The target was the fimbrin-like protein FimI from Erwinia: MHTYRKRFSAVFALSAVVSISNPAVAADNVTETKPPVSHLGGTLHLQGSVVNTPCVIDNSSASQSVELGQLRTADISDKNAVSSPVDFAIKLIGCASDTYSKASVTFSGNTLAGNARALAPVGSQANSSVAKGIGIQILQDGKAVQLDGEQPTMAKSINARNSDMKFQAQYIALGEATEVTPGAANANVSFTVHYQ

The starting design was a 90-residue minibinder: MDKDYEALERLRVEYEDENGETKILNAALLRDEEGNIFAIINLLDKKGKLLGAKRFSPKEVEEMREKVKGKKNENIYIFLGLLLKFFKEQ

The predicted pose of the binder on its target:
Amino acid sequence: MHTYRKRFSAVFALSAVVSISNPAVAADNVTETKPPVSHLGGTLHLQGSVVNTPCVIDNSSASQSVELGQLRTADISDKNAVSSPVDFAIKLIGCASDTYSKASVTFSGNTLAGNARALAPVGSQANSSVAKGIGIQILQDGKAVQLDGEQPTMAKSINARNSDMKFQAQYIALGEATEVTPGAANANVSFTVHYQ
Amino acid sequence: MDKDYEALERLRVEYEDENGETKILNAALLRDEEGNIFAIINLLDKKGKLLGAKRFSPKEVEEMREKVKGKKNENIYIFLGLLLKFFKEQ
């Protein structure tokens, strides 16, 4: 019998933890140097959580960085122009599929005022080297998801081996090309995995 | 290219940290496509926030268990011991 049962829930009522360190989230210390052609670009940093424990999250997904690439501000033609989407996944391993059959994700980050589907670039208020007029979106099946922690993504089937929750990330212009300024365009988002 | 893992065992324990806060260790014992056996351990808070995730070889689990023996957290020592038992059963 190779299929293994649900594990002990053993409650050990004493404190002290061997620290399992998170990988450091890279703090992007953007220089003031301006390129000859105006560009924006950066990285989406994701930090994970789970509501319960039927699966194990792969260590590469627990705290990952998605390189969004660069986009020339001159290539943004109008409001809602988007960059090419970049694929990423949240990898679920060893799911107890006899108890739960689906998983969904709630993303929570610093959304733009009045827009729950776009993240504000980190440091956009400081105005130093940070791009303006741009947001960062996460897509599931081509559709932007809520990033304010209020609504989970569409639930997808899970199984006992690999169950990749597939997403894409992209930039979106918030106004006309004249309203977009070059600079760093990084964002942070937390995610929580829900099982059903 | 995604690696495909076979889940051999699952182990979950709760413990209280130095501040009296509940923490969770949630582990899977896995076999990769090349037959190597390893563990992934997730560290979570009571609300399910993922505080850490790390891959361990059998040797690394054994070394960690010796480091925590009688010094820091008996519950972690017991958890690692159970995990080592599962490694040996493979």

The site centred on a target loop running from Thr53 to Asn59, which lay across the binder's strands. Binder Arg10 hydrogen-bonded to the backbone of target Thr53, Pro54 and Gly94, while binder Ala28, Ile40 and Asn42 gathered around target Val56. On one flank, the binder's N-terminal loop met target Ile93 and Arg161; on another, binder Gly48 and Leu50 paired backbones with a target strand. Nobody measured binding here: every structure and outcome came from a computational prediction. Each mutant was built on the best design so far, the incumbent.

Engineered into the starting design, Glu18 to Gln and Ala28 to Phe were predicted to loosen binding. Binder Glu18 had only grazed target Ser15 and Ala16, whereas Ala28 had rested against target Val56. A phenyl ring may not fit where a methyl group did, but the mutant could not be placed reliably, and neither swap was tested alone.

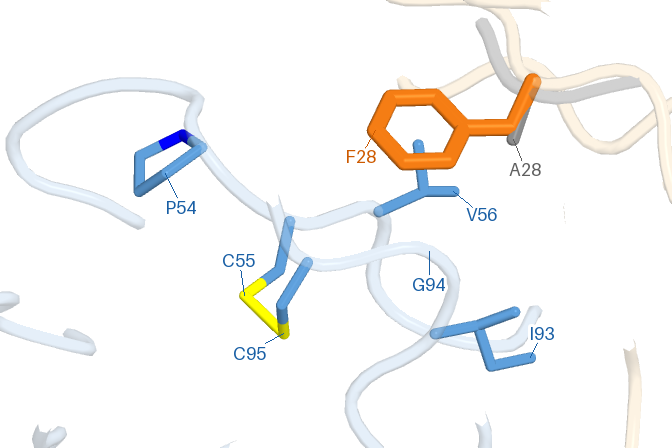
Ala28 to Phe, overlaid on the earlier pose, with the old side chain in gray, the new in orange, and target residues including Val56 and Ile93 in blue. Dashes in these pictures mark polar contacts in a single prediction; the text goes by what most predictions agree on, which may be fewer bonds.

Adding Glu9 to Arg, Arg10 to Ile, Ala28 to Leu and Lys49 to Glu was expected to make binding weaker. Isoleucine's side chain cannot donate the hydrogen bonds that binder Arg10 had offered the target backbone, and leucine again added bulk beside target Val56. Binder Lys49 had leaned on target Ser49, while Glu9 lacked a regular partner. With no trustworthy pose, any division of blame was guesswork.

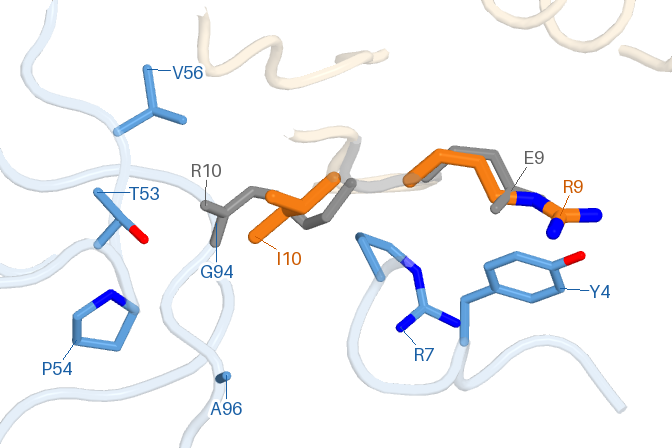
Arg10 to Ile and Glu9 to Arg, overlaid on the earlier pose, with target Thr53, Pro54, Val56 and Gly94.

Put simply, Glu9 to Asp, Ala28 to Glu, Leu43 to Lys and Phe86 to Tyr made the modelled binder stick less tightly. Binder Ala28 and Leu43 had touched target Val56 and Ile20, respectively; the other two had no lasting contacts. Burying charge against hydrocarbon is costly, which offered a plausible explanation, though the new arrangement was uncertain.

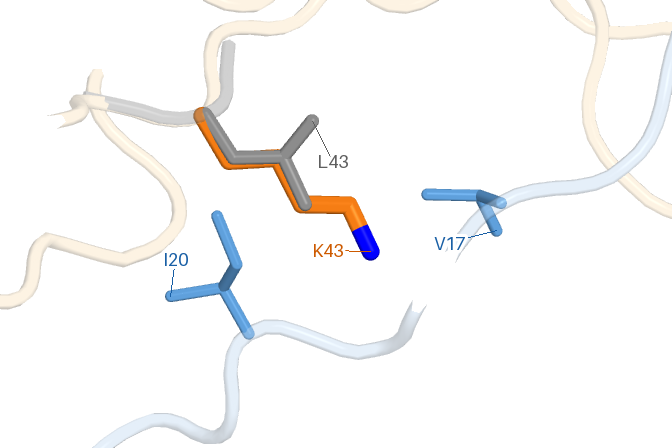
Leu43 to Lys, overlaid on the earlier pose, with target Val17 and Ile20.

With Tyr5 to Trp and Glu9 to Tyr, the predicted association improved greatly, and this mutant became the incumbent. Binder Trp5 kept the old contact with target Ile93 and gained a backbone hydrogen bond to target Asn162. The pose shifted, bringing binder Leu50 against target Ser49. The broader indole may have seated the N-terminal loop better, although Tyr9, without a stable contact of its own, could have contributed indirectly.

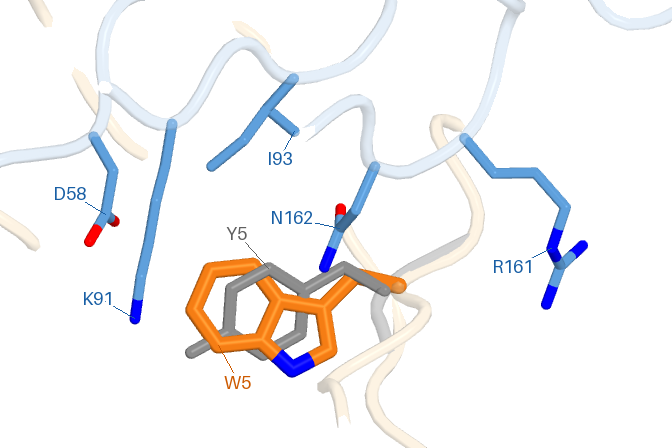
Tyr5 to Trp, with target Ile93, Arg161 and Asn162.

In the prediction, the mutant with Tyr9 to Trp and Arg10 to Tyr seemed to bind far less strongly than the incumbent. No dependable pose emerged. Binder Arg10 had bonded to several target backbone groups while lying against target Cys55 and Val56. A tyrosine hydroxyl cannot reproduce that network, making this swap the likelier cause.

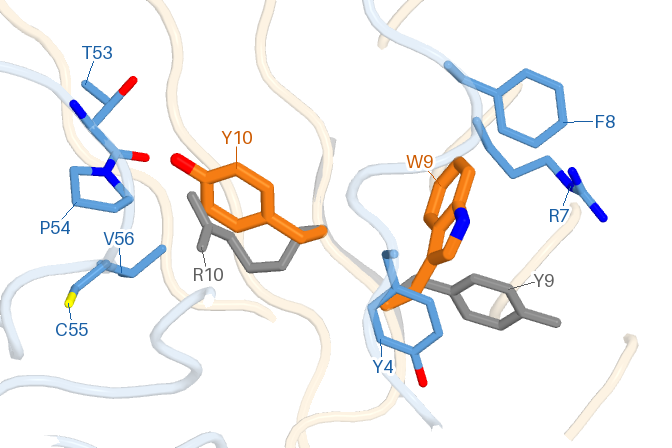
Arg10 to Tyr and Tyr9 to Trp, overlaid on the earlier pose, with target Thr53, Pro54, Cys55 and Val56.

The binder bearing Leu8 to Glu and Val13 to Leu was computed to engage the target far less tightly than the incumbent did. Neither original residue, both in the binder's first strand, had held the target consistently, and the mutant's placement was unresolved. Contacts therefore gave no explanation, though replacing leucine with a charge might have disturbed the fold.

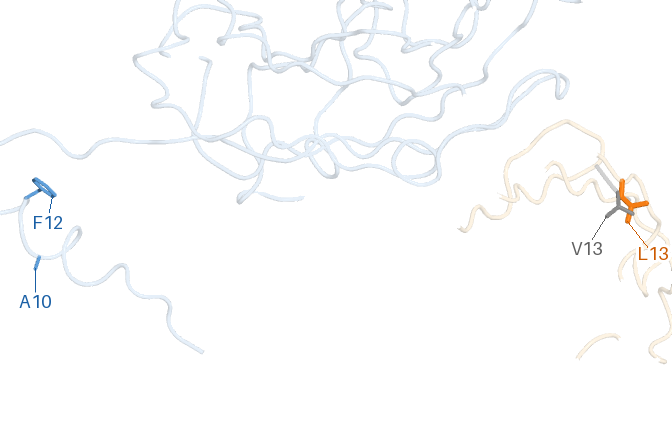
Val13 to Leu, with target Ala10 and Phe12.

Engineered into the incumbent, Tyr9 to Ala and Arg12 to Gln sharply loosened predicted binding. Binder Arg12 had hydrogen-bonded to target Thr53, which the shorter, neutral glutamine might fail to reach. Without a credible pose, that remained an inference, and losing the ring at binder position 9 could also have mattered.

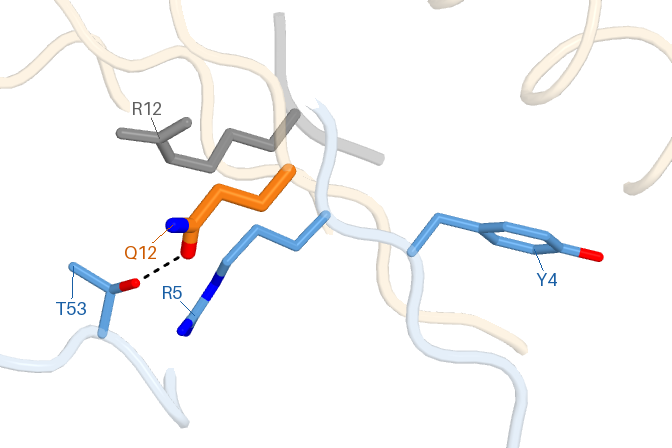
Arg12 to Gln, with target Tyr4, Arg5 and Thr53.

Adding Trp5 to Tyr and Tyr9 to Ala was expected to weaken binding. Binder Tyr5 still touched target Ile93 and both touched and bonded to target Asn162, while Ala9 found no partner. However, the pose moved: binder Arg10 lost target Thr53, Pro54 and Cys55 and gained a bond to the backbone of target Cys95. New contacts from binder Ala7 and Arg55 apparently did not compensate.

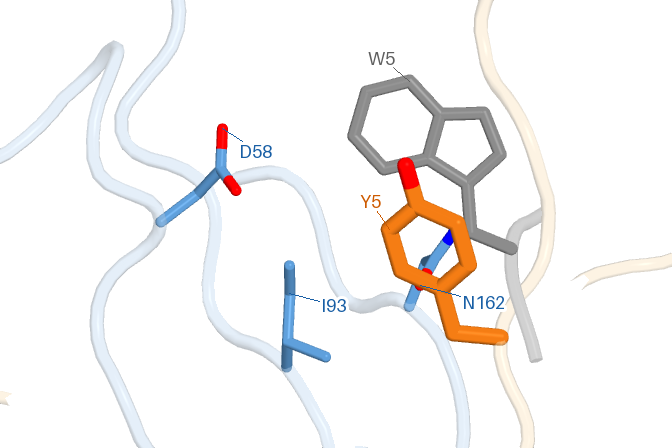
Trp5 to Tyr, with target Asp58, Ile93 and Asn162.

Put simply, Val13 to Met and Phe79 to Leu made the modelled binder stick more tightly, and both were kept. Unlike valine, binder Met13 brushed target Tyr4, while position 79, in the second helix, remained without a steady contact. In the shifted pose, binder Glu16 formed a salt bridge with target Arg7, so the benefit may have come through repositioning.

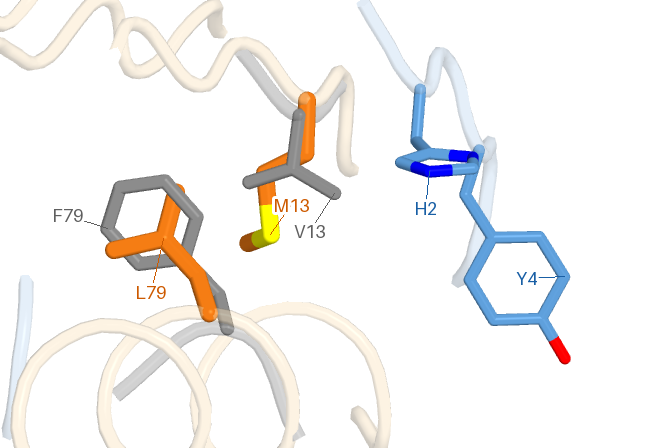
Val13 to Met and Phe79 to Leu, with the old binder overlaid on the new pose, beside target His2 and Tyr4.

With Gly52 to Tyr, Lys54 to His, Lys71 to Thr and Asn73 to Asp, the computed association deteriorated badly. Binder Lys54 had skimmed target Ser19, Ile20 and Asn59, and histidine retained only the last. Binder position 73 lost a faint touch on target Ser9, while positions 52 and 71 held nothing before or after. Such small changes hardly explained so large a decline.

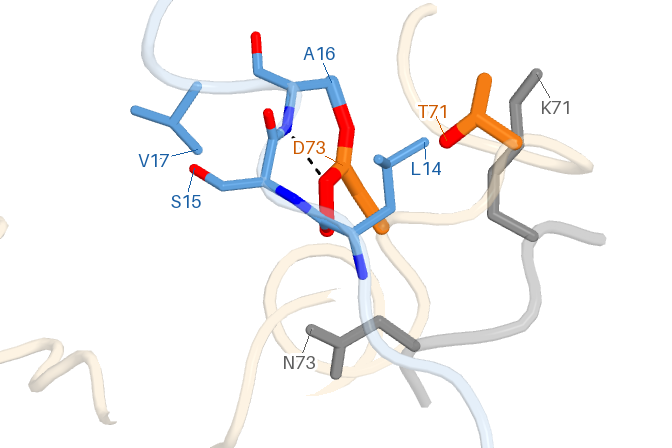
Asn73 to Asp and Lys71 to Thr, with the old binder overlaid on the new pose, beside target Leu14 through Val17.

The mutant with Gly52 to Ala alone seemed, in the prediction, to bind less strongly than the incumbent. This position in the binder's fourth strand had no persistent target contact in either form, but the pose shifted. Perhaps the added methyl altered how the strand sat in this particular sequence.

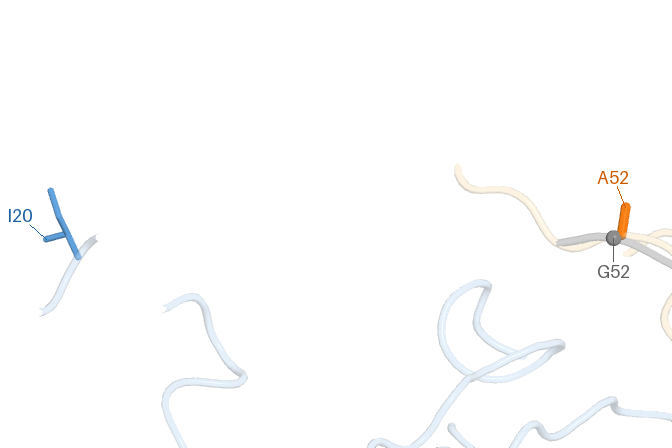
Gly52 to Ala, with target Ile20.

The binder bearing Gly52 to Ala and Phe87 to Met was predicted to engage the target far less tightly than the incumbent did. This time binder Ala52 settled against target Ile20, a chemically reasonable pairing, while position 87 in the second helix stayed uninvolved. The contacts left the loss unexplained: gaining one did not guarantee a better design.

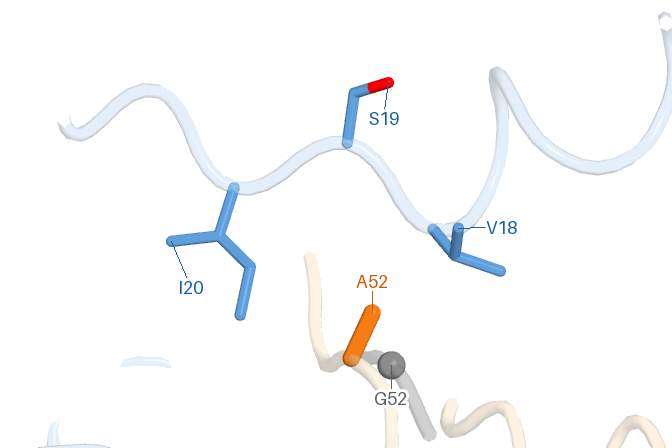
Gly52 to Ala, with target Val18, Ser19 and Ile20.

Engineered into the incumbent, Gly20 to Val greatly loosened computed binding. Neither residue at this position in the binder's second strand made sustained contact with the target. Glycine permits backbone angles that branched valine resists, so strain within the binder was a possible cause.

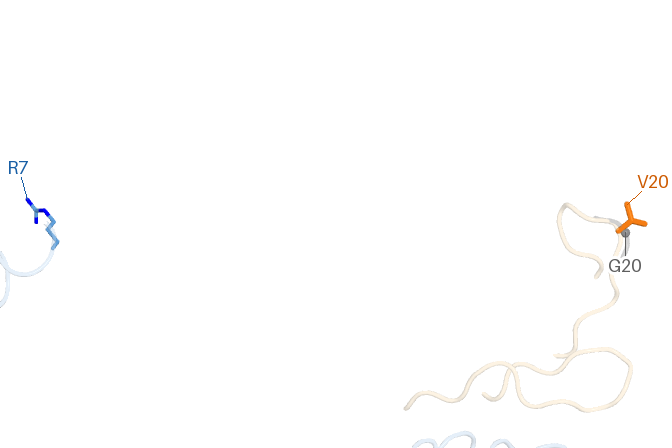
Gly20 to Val, with target Arg7.

Adding Tyr9 to Arg, Gly52 to Ala, Lys59 to Glu and Asn75 to Ala was expected to make binding tighter, and all four were carried forward. None of the new residues held the target steadily. Binder position 75 lost its light touch on target Lys6, and binder Glu16 lost its salt bridge to target Arg7 as the pose moved. Contacts did not account for the gain, but Ala52, unfavorable alone, was evidently acceptable in this company.

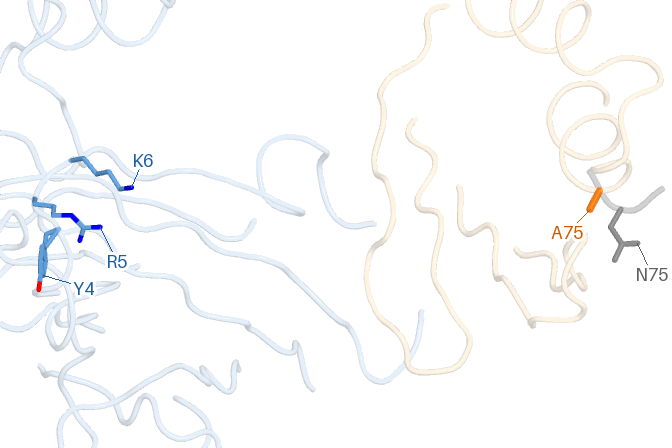
Asn75 to Ala, with target Tyr4, Arg5 and Lys6.

Put simply, Glu6 to Asn made the modelled binder stick far less tightly. Binder Glu6 had only grazed target Arg161, and asparagine actually hydrogen-bonded to it. Yet the pose shifted, and binder Asp4 and Trp5 lost their backbone hydrogen bonds to target Arg161 and Asn162, respectively. The negative charge may have helped align the loop beside that arginine.

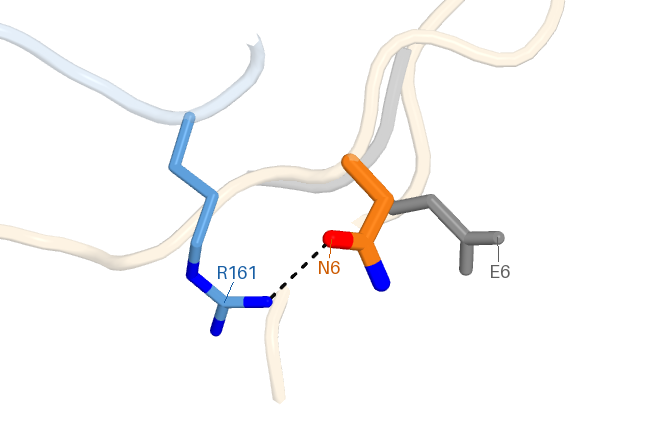
Glu6 to Asn, with target Arg161.

With Phe87 to Met alone, the predicted association improved, and the swap was kept. Neither side chain had a stable target contact, and binder Leu50 lost its contact with target Ser49, so the interface offered no explanation. The same swap had earlier accompanied a large loss, suggesting that its effect depended on the surrounding sequence.

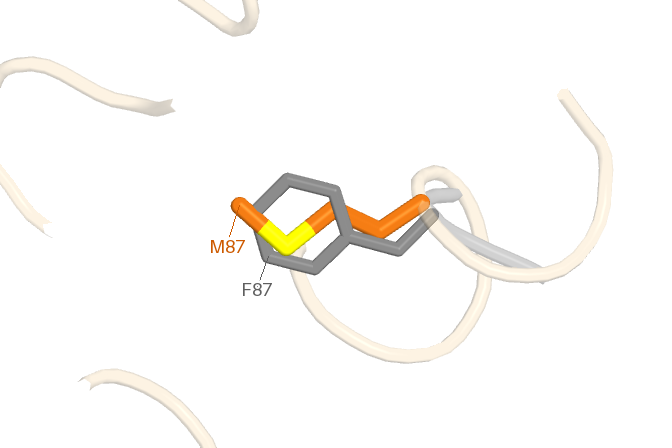
Phe87 to Met, with the old binder overlaid on the new pose and no target residue near enough to draw.

That mutant was the best design overall, predicted to bind far better than the start: MDKDWEALRRLRMEYEDENGETKILNAALLRDEEGNIFAIINLLDKKGKLLAAKRFSPEEVEEMREKVKGKKNEAIYILLGLLLKFMKEQ

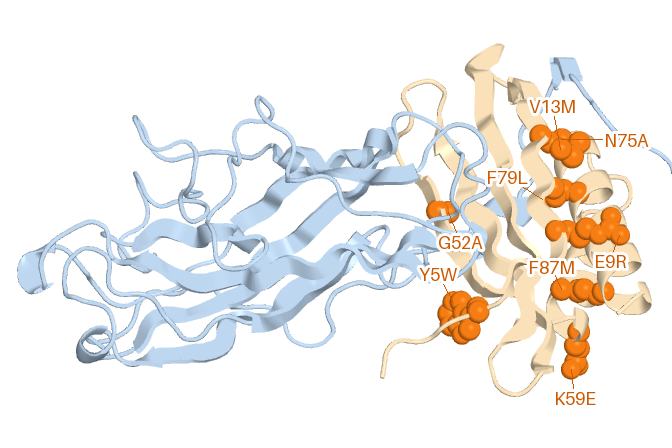
The final complex, with the target in pale blue, the binder in pale orange, and side chains that differ from the start as orange spheres.

The retained swaps were Tyr5 to Trp, Glu9 to Arg (by way of Tyr), Val13 to Met, Gly52 to Ala, Lys59 to Glu, Asn75 to Ala, Phe79 to Leu and Phe87 to Met. The final interface was modelled with confidence, yet among the new residues only Trp5 held the target steadily.

The predictions favored a binder with arginines at positions 10 and 12 bonding to the target's central loop, and small, nonpolar Ala28 against target Val56. They also favored a broad aromatic, Trp5, on target Ile93 and Asn162, with acidic Asp4 and Glu6 near target Arg161. Binder Gly48 and Leu50 supplied backbone pairing, and Arg55 a salt bridge to target Asp58, although these were never varied.

Designs fared worse with bulk or charge at binder position 28, charge facing target Ile20, or replacement of Arg10 or Arg12, though always alongside other swaps. The clearest single swaps to avoid were Glu6 to Asn and Gly20 to Val. At binder positions 52 and 87, what the predictions favored appeared to depend on the rest of the sequence.